# Designing a nanobody against a Cytophagia DUF4595 protein

The target was a DUF4595 domain-containing protein from Cytophagia. All structures and binding effects described here were predicted by computer, and none was measured in a laboratory.

Target sequence: MKIIYGFLLLCIGLVGCKDKNDPIDMLGKAPILSQIKTNGKLQTEFIYNAENKLIEIRKYFDDGTNIWESRRYEYNKDKVVKSEFWSSHPLYLSSWPAPGKPLTLQSVTVYEYSSSQNQPAKELNYAADGKQLLSYTVHAYTLTGRKIKSQTFAAEGRETFTQTYEYDSRGNLSNWATSYWEYDTHANPLQNLQVPYSDPSWVSPNNATENFGKDANGKKTNVWRYEYTYTGWDFPLTMKTFIGGKLMGQSEFSYREWVR

Starting nanobody: EVQLVESGGGLVQPGGSLTLSCAASGFQISNADLAWYRQAPGKKRELVAGINSNGLTLYADSVKGRFTISRDNAKNSVYLQMNSLRAEDTAVYYCAALLTSGVAPNIRYLYWGQGTLVTVSS

Residues are numbered sequentially along each chain, not by an antibody scheme. In the starting model, all three binding loops (CDRs) met the target. In CDR1, Gln28 hydrogen-bonded to the backbone of target Thr178, and Asn31 to target Ser179 and Asn211. CDR2 reached target Ser198 and the loop around Leu91. CDR3 spread over a largely hydrophobic surface that included target Trp68, Trp96, Trp224, Tyr226 and Met239. The framework also took part, with binder Tyr37 against target Leu93.

Each step altered the current lead, meaning the best design so far, and was compared with it.

Step 1. G26R, S30D and L98D together left the ranking about the same. Binder Asp30 kept the serine's contact with target Trp176 and added hydrogen bonds to target Thr178 and Ser179, whose hydroxyls suit a carboxylate. The backbone of binder Arg26 bonded to target Asn222. However, Asp98 lost the leucine's packing against target Trp96, so gains and losses may have cancelled. The changes were dropped.

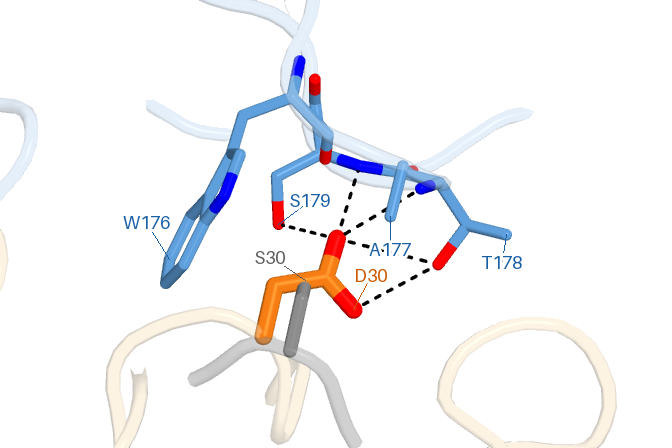
S30D beside target Trp176, Thr178 and Ser179, with the old side chain in gray, the new one in orange and target residues in blue. The close-ups each come from a single predicted structure, whose polar contacts are dashed; a bond that most other predictions lack is treated as absent in the text.

Step 2. With N31S, G102W and N106L, predicted binding was essentially unchanged. Binder Trp102 lay against target Trp181, Ser201, Ala208 and Tyr226, a region the glycine had only grazed, and binder Leu106 reached target Ile36. But the shorter Ser31 lost the asparagine's hydrogen bonds, and the nanobody shifted, shedding some framework contacts. The new packing may simply have paid for those losses, and nothing was kept.

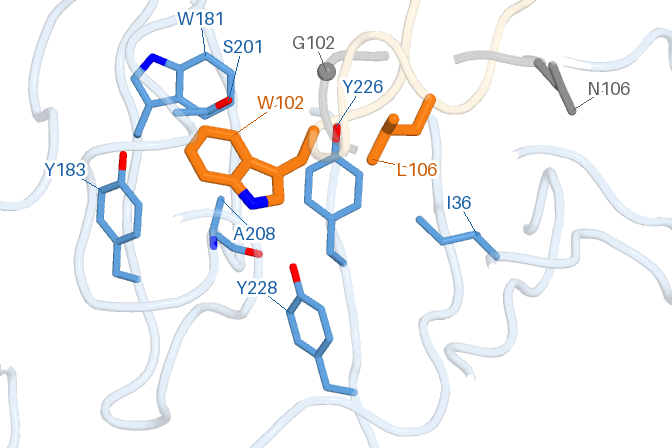
G102W and N106L with target Ile36, Trp181, Ser201, Ala208 and Tyr226.

Step 3. Q28R ranked worse and was rejected. Besides its hydrogen bond, binder Gln28 had nestled against target Ser179, Phe212 and Gly213. With arginine there, the nanobody could not be placed reliably, so there were no new contacts to interpret. A longer, charged side chain plausibly fitted this site poorly.

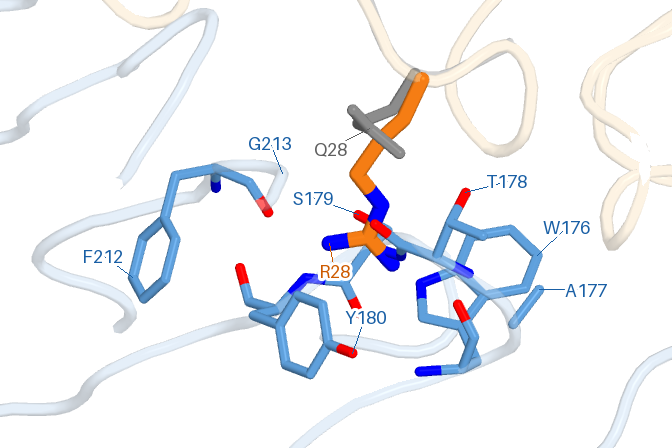
Q28R, laid onto the earlier design's pose, near target Thr178, Ser179, Phe212 and Gly213.

Step 4. L58I was predicted to be harmless but no help, and was not adopted. The binder's leucine had rested on target Pro90 and Leu91, whereas isoleucine met neighbouring Tyr92. Moving the side chain's branch point apparently traded one hydrophobic contact for a comparable one.

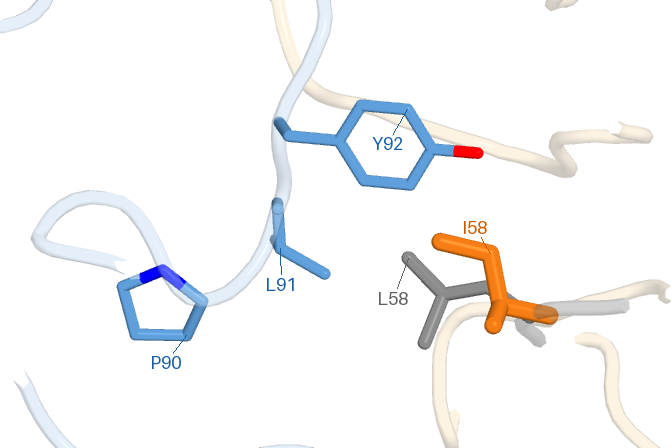
L58I beside target Pro90, Leu91 and Tyr92.

Step 5. T57R ranked level with the current lead, which stayed in place. Binder Thr57 had brushed target Leu134 and Ser135, and arginine found no lasting partner. The nanobody moved, gaining CDR3 contacts with target Ile36, Leu190 and Met239 while losing framework packing around target Thr160, seemingly an even exchange.

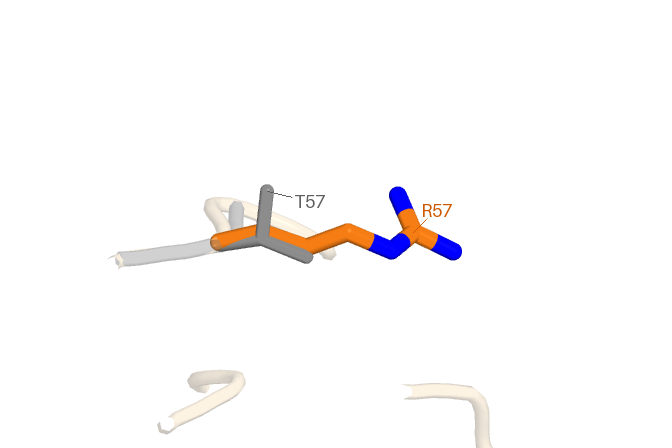
T57R, with the old binder laid onto the new pose and no target residue close enough to draw.

Step 6. Combining G50I, T100L and G102H made no appreciable difference to predicted binding. Binder Ile50 reached target Leu91 and Leu93, and binder His102 settled among target Trp176, Trp181, Asp199 and Pro200. Leu100 lost the threonine's faint contact with target Trp224. The contacts did not explain why replacing two glycines with well-packed side chains brought no gain. The set was discarded.

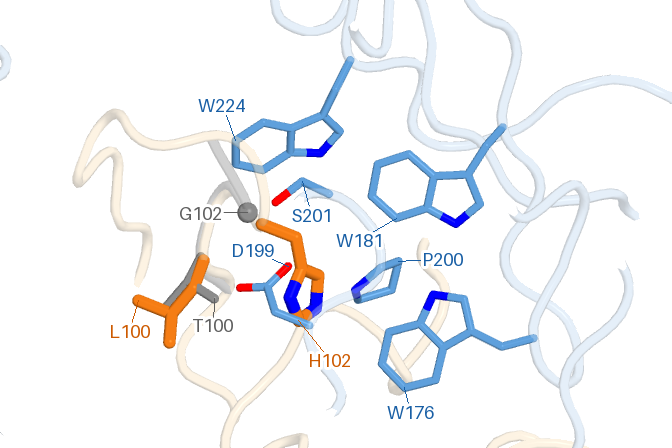
G102H and T100L with target Trp176, Trp181, Asp199, Pro200 and Trp224.

Step 7. After D33M and A35I, the modelled interface neither improved nor deteriorated. Unlike the aspartate, binder Met33 packed against target Leu91 and Tyr92, natural partners for a nonpolar chain. Binder position 35 had no consistent contact before or after. Again the added packing did not show in the ranking, and neither change was retained.

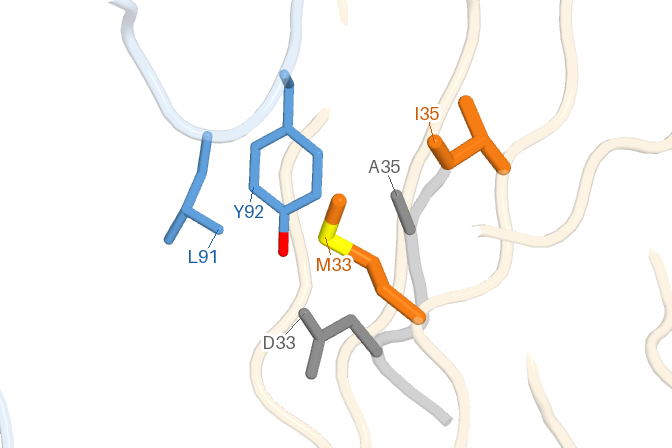
D33M and A35I with target Leu91 and Tyr92.

Step 8. The T100V and I107V variant was predicted to bind about as well as the current lead. Binder Val100 made no stable contact. The smaller Val107 gave up the isoleucine's packing on target Thr241 and Met248 and only skimmed target Thr38, Gln43 and Ser251. That packing therefore seemed dispensable, though a new contact between binder Pro105 and target Ser251 may have compensated. The pair was set aside.

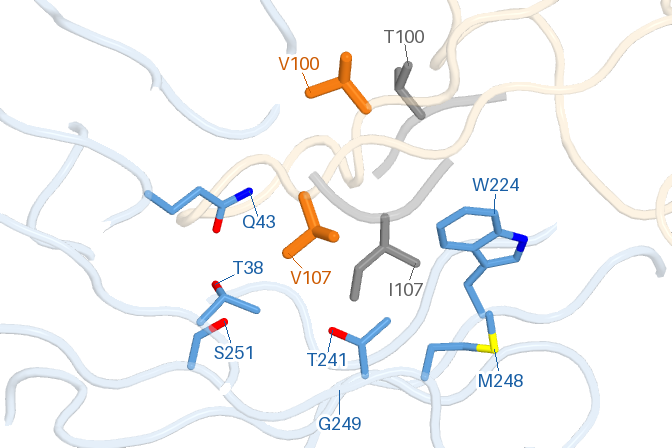
I107V and T100V with target Thr38, Gln43, Trp224, Thr241 and Met248.

Step 9. T100M was neutral in the ranking and was not kept. Methionine, like threonine, hardly reached target Trp224. Taken with the leucine and valine variants, this suggested that binder position 100 offered a hydrophobic side chain little to bury itself against.

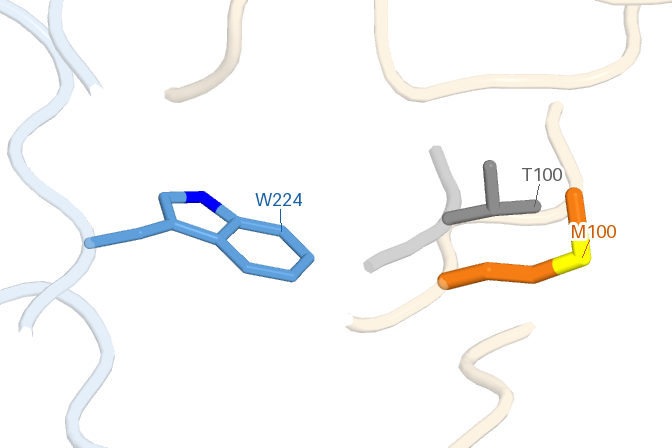
T100M near target Trp224.

Step 10. Q28Y, S30R and G50Y were jointly predicted to be harmful and were rejected. No dependable binding arrangement emerged. Previously, binder Gln28 had bonded to target Thr178, binder Ser30 had touched target Trp176, and Gly50 had lacked a regular partner. Step 3 made a bulkier residue at position 28 a reasonable suspect, but all three changes added bulk and none could be blamed alone.

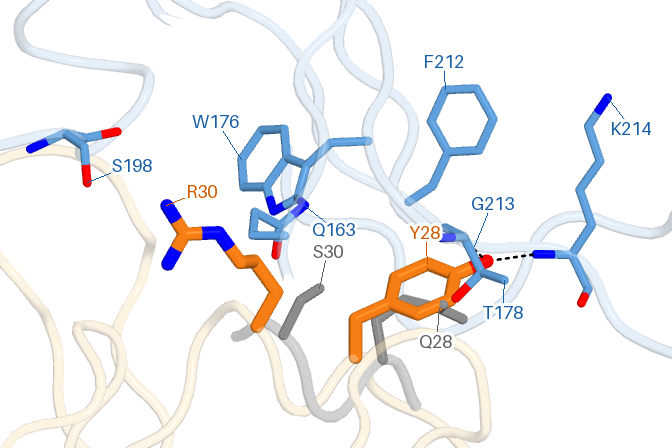
Q28Y and S30R with target Trp176, Thr178, Phe212 and Gly213.

Step 11. N54L left predicted binding much as it was, and the current lead stood. Leucine could not reproduce the hydrogen bond from binder Asn54 to the backbone of target Ser198, and made only glancing contact with target Thr152, Phe161 and Trp176. The original bond probably contributed little.

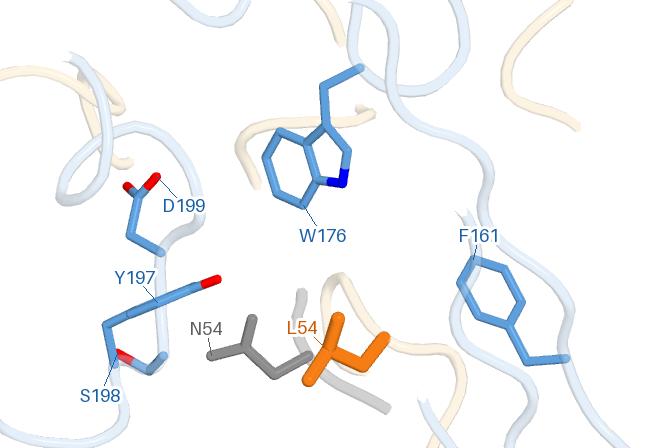
N54L among target Phe161, Trp176 and Ser198.

Step 12. S101T ranked better, and this variant became the current lead. Binder Ser101 had scarcely met target Trp224 and Tyr226, whereas threonine packed against Trp224. Its extra methyl group likely suited the aromatic ring while preserving a hydroxyl. Adjustments elsewhere may also have helped: binder Leu47 reached target Leu91, and binder Ile107 moved from target Thr241 to Thr38.

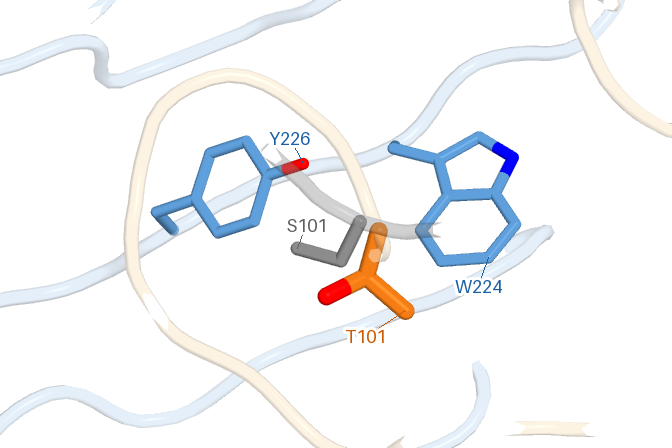
S101T beside target Trp224 and Tyr226.

Step 13. Adding S53Y and N54R made predicted binding stronger, and both were carried forward. Binder Tyr53 lay against target Trp176, which serine had only brushed. Arg54 exchanged the asparagine's bond to target Ser198 for one to Thr137, packed along target Thr152 and Phe161, and bonded through its backbone to target Thr160. Nearby, binder Leu56 left target Asn125 for Ser135, Ala154 and Thr160. Arginine offered reach and a polar tip that leucine had lacked in step 11, but its contribution could not be separated from the tyrosine's.

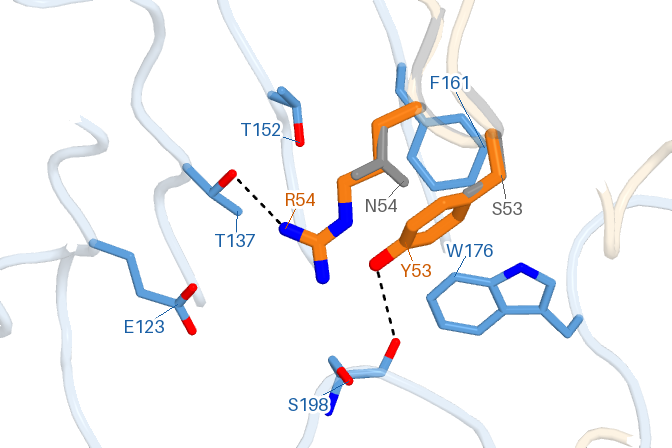
N54R and S53Y, with the old binder laid onto the new pose, near target Glu123, Thr137, Thr152, Phe161 and Trp176.

Step 14. With L98V, T101I and A104P, the modelled interface improved, and all three were kept. Binder Leu98 had by now come to rest on target Trp68, and valine met target Leu91 instead. Binder Thr101 had contacted target Trp224 and Tyr226, while isoleucine packed against Trp176. Binder Pro104 traded the alanine's partners, target Leu190 and Phe253, for Tyr226 and Met239, and the backbone of binder Gly102 gained a bond to target Asp199. Proline and branched side chains restrict a loop's motion and may have seated CDR3 better, though no single change could be credited.

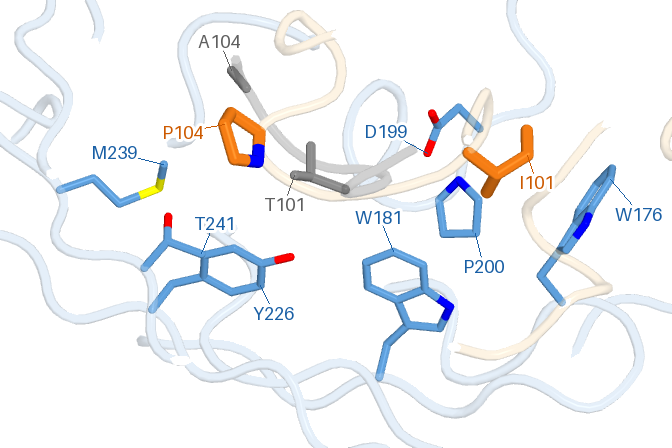
A104P and T101I with target Trp176, Trp181, Asp199, Tyr226 and Met239.

The design from step 14 was the best overall. It carried S53Y, N54R, L98V, S101I (by way of threonine) and A104P, ranked far better than the start, and had a confidently predicted interface.

Final nanobody: EVQLVESGGGLVQPGGSLTLSCAASGFQISNADLAWYRQAPGKKRELVAGINYRGLTLYADSVKGRFTISRDNAKNSVYLQMNSLRAEDTAVYYCAAVLTIGVPPNIRYLYWGQGTLVTVSS

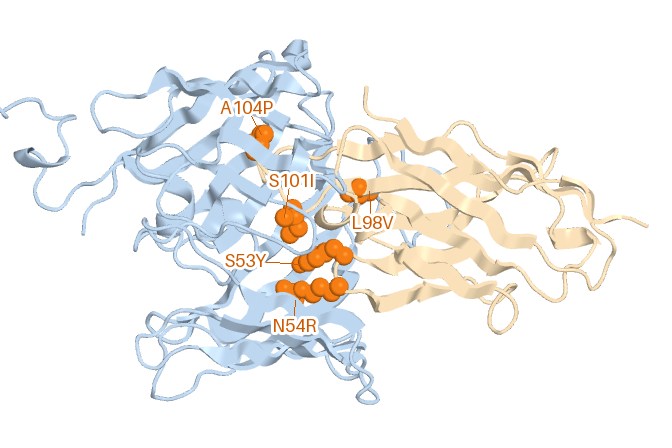
The whole final complex, with the target in pale blue, the binder in pale orange and side chains that differ from the start as orange spheres.

For this target, the predictions favored a binder that covered exposed aromatic and nonpolar residues. Aromatic Tyr53 and aliphatic Ile101 shared target Trp176, compact Val103 and Pro104 met target Tyr226, Leu99 and Tyr109 lay on target Trp224, and Val98 sat against target Leu91. Polar contacts completed the final model. Binder Gln28, Ser30 and Asn31 hydrogen-bonded around target Thr178 and Ser179, while the long, positive side chains of binder Arg54 and Arg108 formed salt bridges with target Glu123 and Glu69, respectively. The final CDR2 and CDR3 changes were supported as groups rather than individually.

The predictions argued against replacing binder Gln28 with something larger, since both variants that did so ranked worse. They also showed no reward for hydrophobic residues at binder position 100 or, in the combinations tried, for large rings in place of Gly102.